# A nanobody against a PqqD family protein

The target is a PqqD family protein from an Anaerolineales bacterium.

Target sequence: MTSQLIPAPPAGVISRRLDNETILVSPDAGKIRVLNEVGSHIWQLINGQNNVAAIEAALTAHYNVAPEQVRQDVRAFLDDLTRRGLLEWQTVNTA

Starting nanobody, numbered sequentially along the chain: QVQLQESGGGLVQAGGSLRLSCAASGRTSSLYVVGWFRQAPGKEREFVAAIVLRNGFTYDADSVKGRFAISRDNAKNTVYLQMNSLKPEDTAVYYCAAIGDDRLYFDVDDLQYWGQGTQVTVSS

The predicted pose of the binder on its target:
């Protein structure tokens, strides 16, 4: 049995897509973050169903950018959101 | 550098209205999110409302939702807080606060610019 860590939106974080940006609000902390176009695309994939590798693969396919650059950028983005309380992680057991 | 100056505070009876203004000066073209916090005596500053200047998105705290409205006048570099149906518990010093586009987060612990505050007192 191997567990996977799946990024997911925390309970209580509100998101709103406006044009090609996404606005994240953490009401309890009074915190707002604005995501640009690429950040918005990553956020759309943060739905509790995609592991990090799946997110990286989807972005690599979409933007035609070197996989190593995608990996670095995605992981830095997810780490930043986690540090700020705008992202949580779920464990999913795979068969 | 950006400077923020609040105005429009004062004494008002419960049920009344006030409009606060936050005038920005300096390098205002870099401003990204502007908002309001308030602090009653003996309490921590609490978030009231914010506006994202680029796209006009607004967010209000639950405690003021439906009673307060944030808006902007970009030509005057001014953000407003319209406060209606005021209650004695709205009594506080109100602070304008902002971040520029070199910041990722609008967060009370990480705000770049603060005004000096304006007193709002709501009598019963």
């Amino acid at each position: 049995m191997t567990s996977q860590l799946i990024p997911a939106p925390p309970a209580g974080v509100i998101s709103r897509r406006l044009d090609n940006e996404t606005i994240l609000v953490s009401p309890d902390a009074g915190k707002i973050r604005v995501l640009n176009e690429v950040g918005s695309h990553i956020w759309q994939l943060i739905n509790g169903q995609n592991n990090v590798a799946a997110i990286e693969a989807a972005l690599t396919a979409h933007y035609n950018v070197a996989p190593e650059q995608v990996r670095q950028d995605v992981r830095a983005f997810l780490d930043d959101l986690t540090r700020r309380g705008l992202l949580e992680w779920q464990t999913v057991n795979t068969a | 550098q950006v400077q923020l100056q609040e105005s429009g505070g004062g004494l008002v009876q419960a049920g009344g209205s006030l409009r606060l203004s936050c005038a920005a000066s300096g390098r205002t073209s870099s401003l990204y999110v502007v908002g309001w916090f308030r602090q009653a005596p003996g309490k921590e500053r609490e978030f009231v409302a914010a506006i994202v200047l680029r796209n006009g998105f607004t967010y209000d705290a639950d405690s003021v939702k439906g009673r307060f409205a944030i808006s902007r006048d970009n030509a005057k570099n001014t953000v407003y807080l319209q406060m209606n149906s005021l209650k004695p518990e709205d009594t506080a010093v109100y602070y304008c606060a902002a971040i520029g586009d070199d910041r990722l987060y609008f967060d009370v612990d990480d705000l770049q610019y603060w005004g000096q505050g304006t007193q709002v007192t709501v009598s019963s």

All structures and outcomes here come from computation and have not been checked by experiment.

## The polar contacts of CDR2 and CDR3

The first candidate carries N55G+F106T+D110R, and its predicted binding is much weaker. In the starting binder, N55 hydrogen bonds to target E21, F106 pairs its backbone with target I32, and D110 forms a salt bridge with target R84. The model cannot place the variant reliably. Putting arginine opposite arginine is a plausible cause, though the swaps cannot be separated.

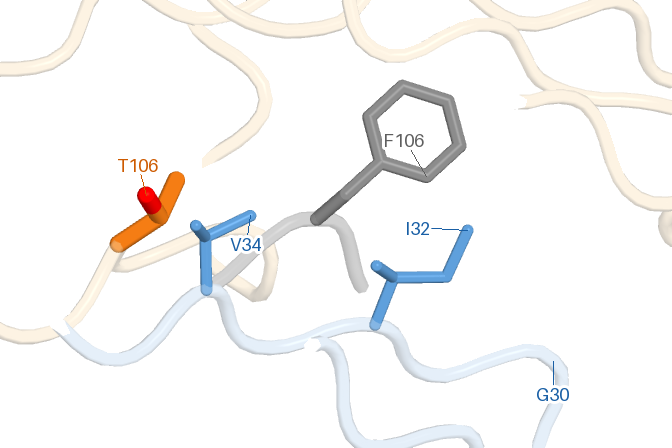
F106T near target G30, I32 and V34, overlaid on the earlier pose, with the old side chain gray, the new one orange and target residues blue. These views use one predicted model apiece and draw its polar contacts as dashes; the text goes by what most predictions agree on, which may be fewer bonds.

R54K+Y59N+D107H is computed to be strongly unfavorable, with no dependable pose. Lysine keeps the charge with which binder R54 pairs with target E21. Asparagine, however, lacks the ring that Y59 lays across target I14, V25 and P27, and histidine lacks the negative charge that D107 offers target K31 and R84.

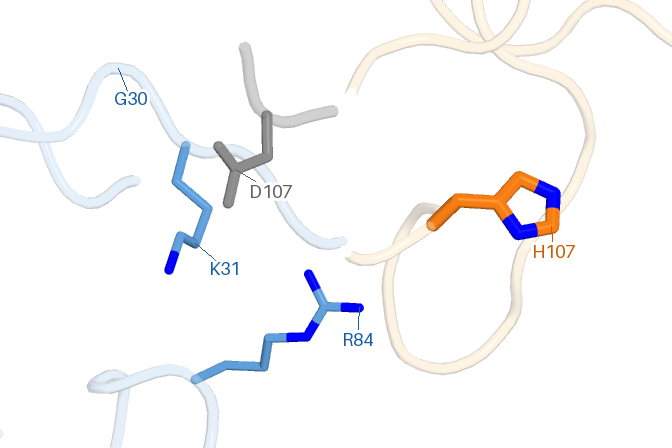
D107H beside target G30, K31 and R84, overlaid on the earlier pose.

With R54N+F57I+Y105Q, predicted binding is far weaker and the placement uncertain. Besides the charge facing target E21, two broad rings go: binder F57 covers target R16, L18, I23 and V25, and Y105 lies among target K31, R33, D80, R84 and L86. Smaller side chains probably cover these surfaces less well.

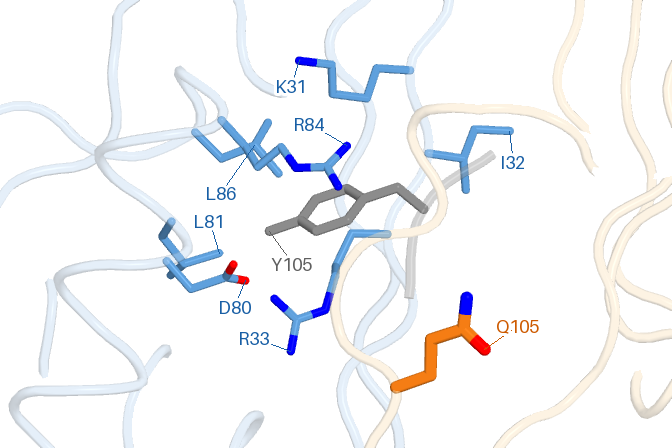
Y105Q among target K31, R33, D80, R84 and L86, overlaid on the earlier pose.

## CDR2 and the surface around target L18

Y32R+N55Y+D107G is computed to be favorable and becomes the best design so far. Binder Y55 keeps a hydrogen bond to target E21 and adds contact with target L18, D19 and E21, as suits a large ring with a polar tip. In CDR1, R32 touches target V34 as the tyrosine did. G107 gives up both of the aspartate's salt bridges, while binder D110 picks up one to target K31. The wider coverage at 55 may explain the gain, but it is not tested alone.

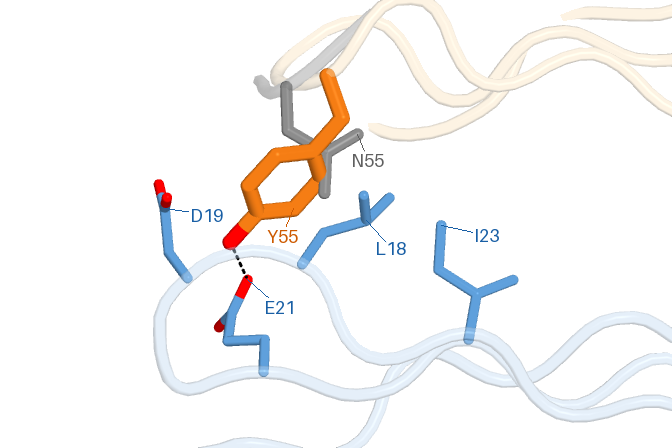
N55Y with target L18, D19, E21 and I23.

Predicted binding is much weaker for Y55K+F57W+Y59R, which the model cannot dock with any certainty. These three CDR2 rings cover a largely nonpolar stretch including target I14, L18, I23 and V25. Two become flexible, charged chains and the third grows, so both chemistry and fit may suffer.

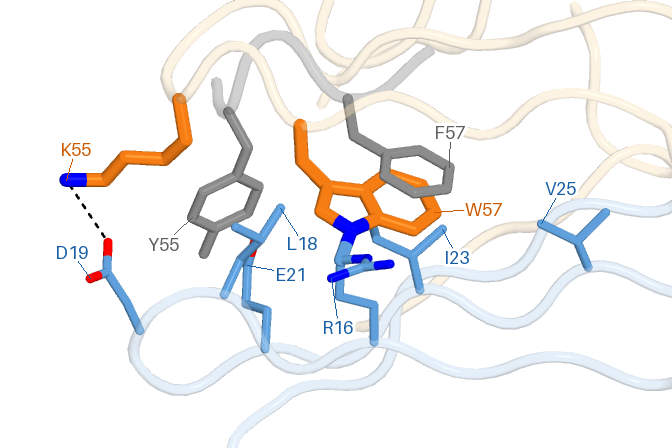
F57W and Y55K with target R16, L18, D19, E21, I23 and V25.

## CDR3 and target R33, V34 and R84

L104Y+Y105F+G107S is computed to be very unfavorable. Binder Y104 trades leucine's contact with target R33 for contact and a backbone hydrogen bond with target V34. F105 lacks the tyrosine hydroxyl, and the hydrogen bonds to target R33 and D80 disappear. S107 only grazes the target. The binder also shifts, parting its Y55 from target D19 and its F57 from target V25.

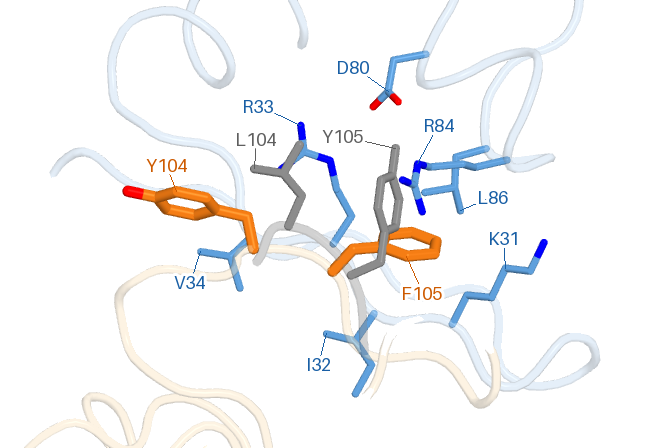
Y105F and L104Y with target K31, R33, V34, D80, R84 and L86.

For L104Y+Y105D+V108I, predicted binding is stronger, and this is now the best design so far. Binder Y104 makes the same contacts with target V34 as in the previous candidate, so those alone do not decide the outcome. D105 touches fewer residues than tyrosine but forms salt bridges with target R33 and R84. I108 makes no lasting contact, and binder D110 loses its bridge to target K31. A carboxylate between two arginines is the likeliest source of the gain.

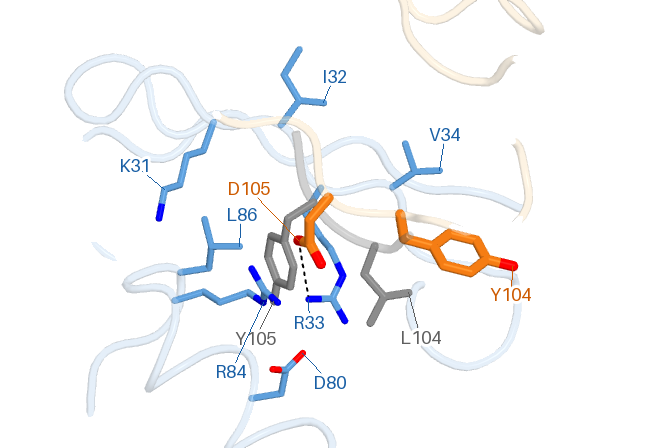
Y105D and L104Y with target K31, R33, V34, D80, R84 and L86.

I99V+D101L+D102N makes predicted binding far weaker. None of these CDR3 positions holds a contact with the target before or after, and the only reported loss is between binder Y59 and target P27. The contacts do not explain so large an effect; removing two charges might alter the loop's shape.

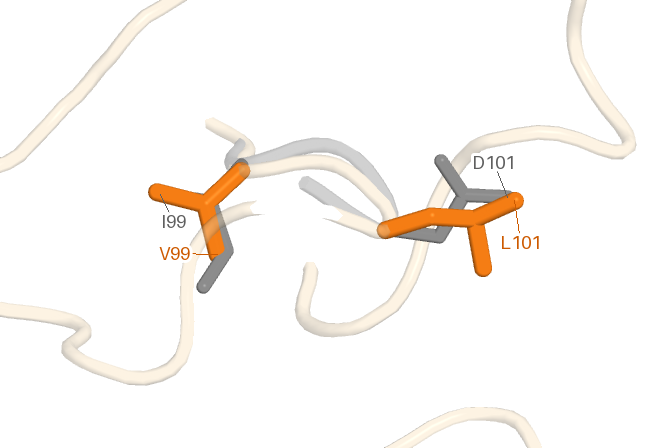
D101L and I99V, with no target residue near enough to draw.

## The target's strand residues, from I14 to V34

V52L+R54S is computed to be strongly unfavorable. Binder L52 touches target I23 just as valine does, while S54 loses the arginine's already faint contact with target D19 and E21. Nearby, binder Y55 rests less against target E21, and F57 leaves target V25. Either swap may disturb how CDR2 presents its rings.

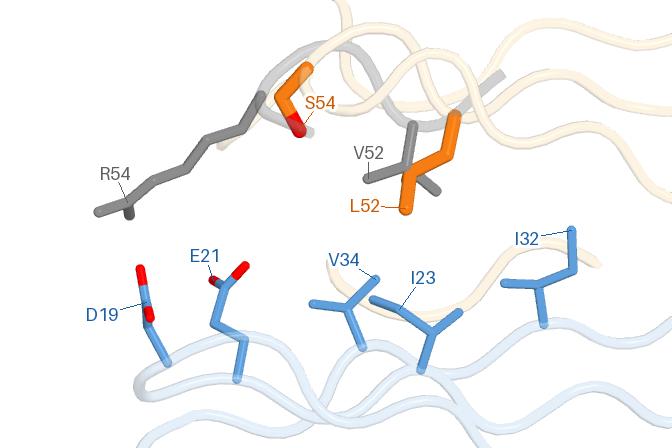
V52L and R54S with target D19, E21, I23, I32 and V34.

Predicted binding is much weaker with Y55N+F106Y, and no reliable pose emerges. The binder gives up the ring covering target L18, D19 and E21, and adds a hydroxyl to the residue whose backbone pairs with target I32. Asparagine at 55 allows a pose in the starting design, so its return is unlikely to be the whole explanation.

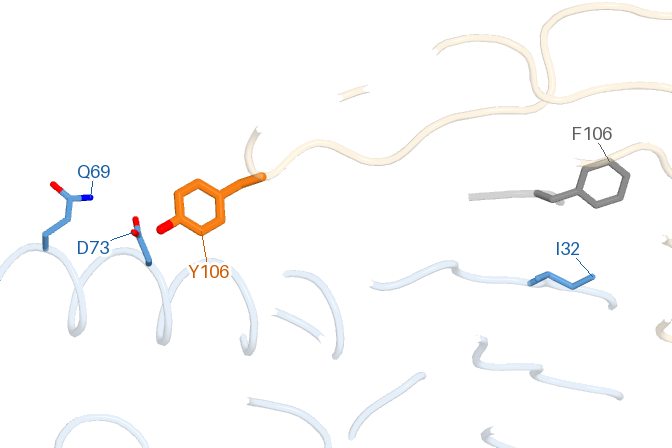
F106Y with target I32, Q69 and D73, overlaid on the earlier pose.

Y55N+Y59V+D110W is also computed to be very unfavorable, leaving the binder's position unresolved. Two CDR2 rings shrink, including the one over target I14, V25 and P27, and tryptophan cannot replace the salt bridge from binder D110 to target R84.

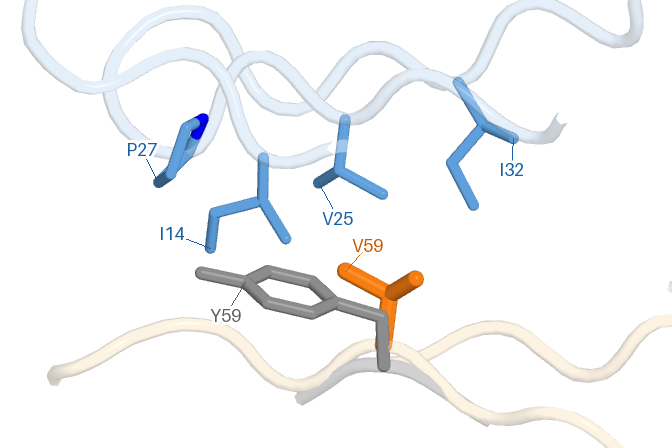
Y59V with target I14, V25, P27 and I32, overlaid on the earlier pose.

With Y59W+Y104S+D110H, predicted binding is far weaker. Binder W59 keeps target V25 but exchanges target I14 and P27 for A29 and I32, hydrogen bonding to the A29 backbone. S104 touches target R33 and retains the backbone bond to target V34, but no longer covers that valine. H110 only brushes target R84. The new contacts apparently do not repay the lost coverage and salt bridge.

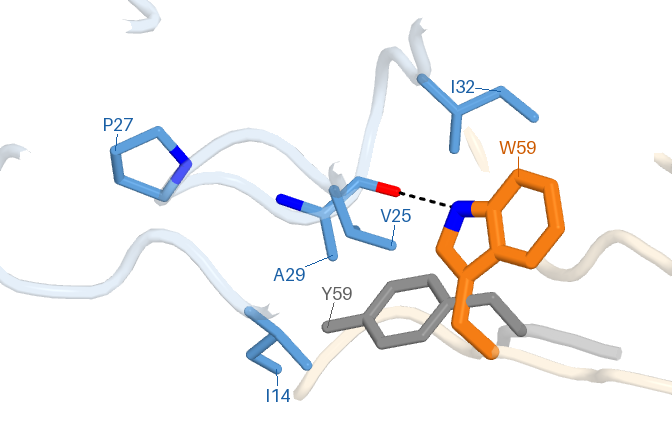
Y59W with target I14, V25, P27, A29 and I32.

Y59H+D105Y+F106T is computed to be highly unfavorable. The smaller binder H59 reaches only target V25. Y105 still lies against target R33 and R84, but without the salt bridges. T106 preserves the backbone pairing with target I32 and adds another hydrogen bond there. The result fits a preference for negative charge at 105, although the reduced coverage at 59 could matter as much.

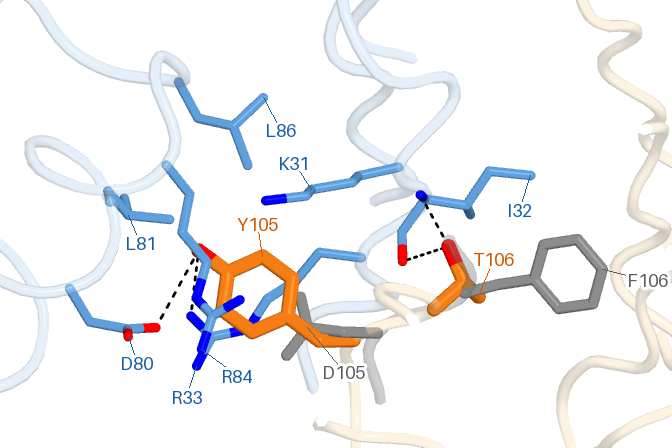
D105Y and F106T with target K31, I32, R33, D80, R84 and L86.

Predicted binding is much weaker for V52F+Y104D+G107S. Binder F52 extends from target I23 to V34, and S107 meets target K31. D104 keeps its backbone bond to target V34 but loses the ring's contact. Binder Y55 and Y59 also ease away from target E21 and P27, respectively. As with S104, backbone pairing survives in a poorer design, suggesting that the side chain at 104 matters too.

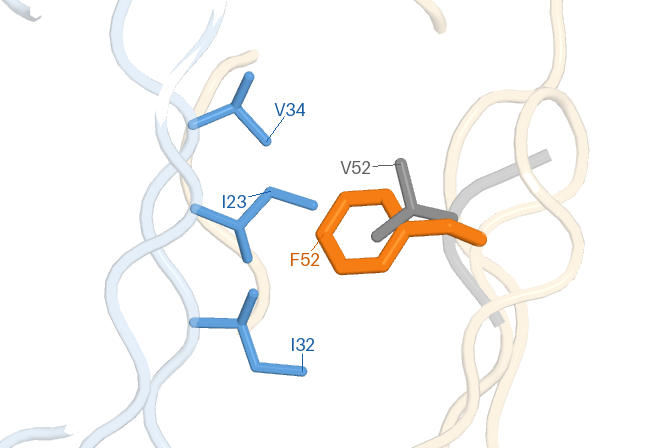
V52F with target I23, I32 and V34.

## CDR1, CDR3 and target K31 to V34

V33M+I99V gives stronger predicted binding and is carried forward as the best design so far. In CDR1, binder V33 has no lasting contact, whereas the longer, flexible M33 reaches target I32 and V34, a good nonpolar match. Binder R32 loosens from target V34. Position 99 stays clear of the target, so methionine is the more likely contributor, though an indirect effect of V99 remains possible.

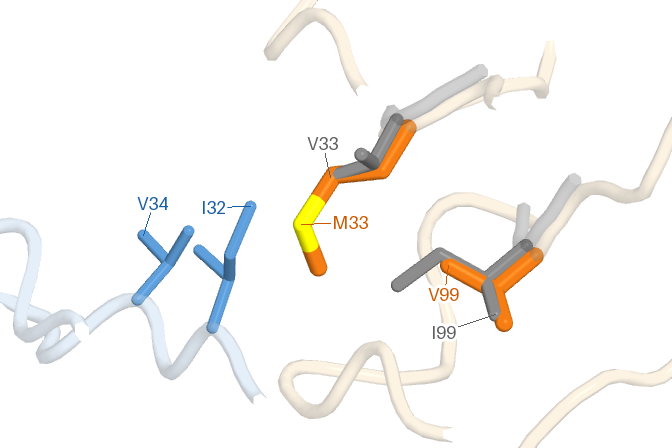
V33M and I99V with target I32 and V34.

M33V+G107D+I108V is computed to be unfavorable. Binder V33 loses target I32 and scarcely reaches target V34, while position 108 remains out of contact. D107 restores salt bridges to target K31 and R84, but binder D105 now sits near the like-charged target D80. Lost nonpolar contact and charge repulsion may outweigh the bridges: more ion pairs need not mean a better design.

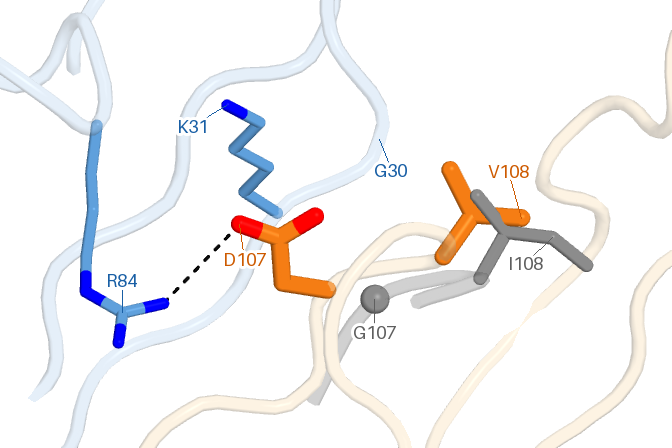
G107D and I108V with target G30, K31 and R84.

## Target E21, I23 and the neighboring strand

With V52M+Y55S+G107S, predicted binding is far weaker. Binder M52 adds contact with target V34, and S107 with target K31, but M33 loses target I32, perhaps through crowding. S55 just skims target L18 and has no hydrogen bond to target E21, leaving the tyrosine's patch mostly uncovered.

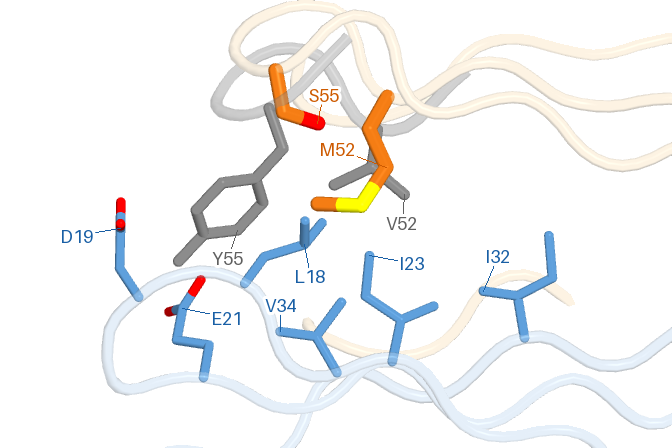
Y55S and V52M with target L18, D19, E21, I23, I32 and V34.

F106Y+D110E is computed to be strongly unfavorable, although both swaps are chemically modest. The pose shifts: binder Y106 pairs its backbone with target V34 instead of I32, and binder I108 takes over target I32. E110 bridges both target R33 and R84, but binder Y104 loses target V34 and F57 loses target R16. CDR3 has slipped two residues along the strand, apparently into a less suitable alignment.

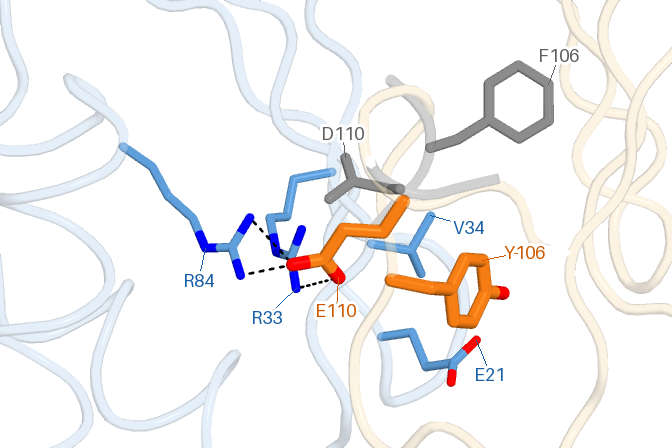
F106Y and D110E with target E21, R33, V34 and R84, the old binder overlaid on the new pose.

Predicted binding is much weaker for R32L+Y55N+G107S. Binder L32 makes firmer contact with target V34 than the arginine does, and S107 touches target K31. N55 retains only target L18, losing target D19 and the hydrogen bond to target E21, while binder V52 moves from target I23 to V34. This again points to tyrosine at 55, though S107 may share the blame.

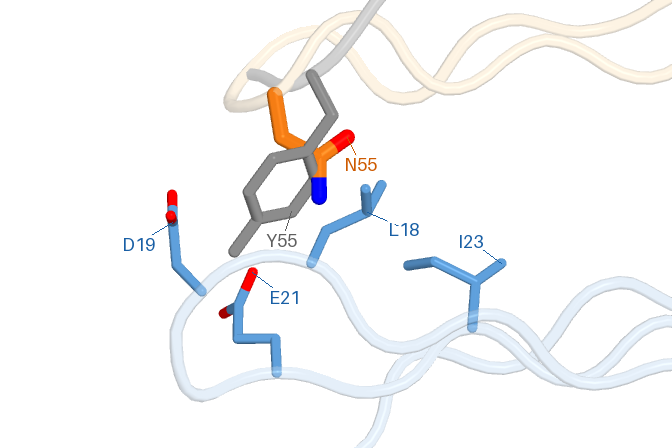
Y55N with target L18, D19, E21 and I23.

## What this target wants

The best design overall carries Y32R+V33M+N55Y+I99V+L104Y+Y105D+D107G+V108I. Its predicted binding is much stronger than that of the start, and its interface is modelled with confidence.

Final sequence: QVQLQESGGGLVQAGGSLRLSCAASGRTSSLRMVGWFRQAPGKEREFVAAIVLRYGFTYDADSVKGRFAISRDNAKNTVYLQMNSLKPEDTAVYYCAAVGDDRYDFGIDDLQYWGQGTQVTVSS

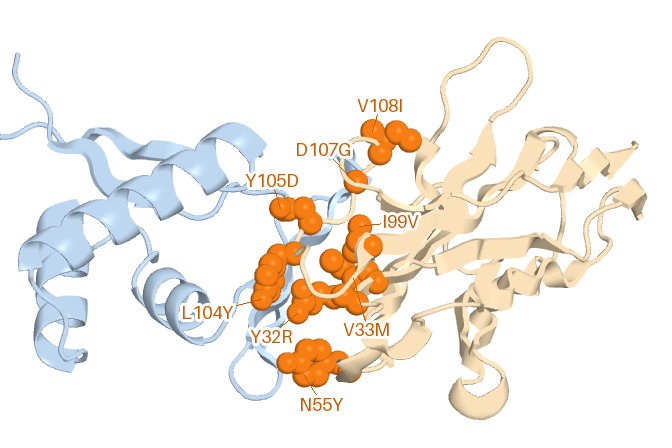
The final complex, with the target pale blue, the binder pale orange and side chains that differ from the start as orange spheres.

Every candidate combines swaps, so preferences at single positions are inferences. In CDR2, the predictions favor a row of aromatic rings: Y55 over target L18 and D19 with a hydrogen bond to E21, F57 over target R16, L18, I23 and V25, and Y59 over target V25 and P27. Beside them, they favor a compact V52 against target I23 and R54 opposite target E21. In CDR1, they favor the long, nonpolar M33, which reaches target I32 and V34.

In CDR3, the predictions favor Y104 and F106, whose backbones pair with target V34 and I32, respectively, with the Y104 ring also covering V34. They favor aspartate at binder 105 for target R33 and R84, aspartate at 110 for target R84, and glycine at 107.

Swaps to avoid, on these predictions, are those that replace the CDR2 rings, enlarge binder 52, shrink 104, put serine at 107, remove the acids at 105 or 110, or shift CDR3 along the target strand. Binder D101 and D102 are also best left alone, even though neither holds a contact with the target.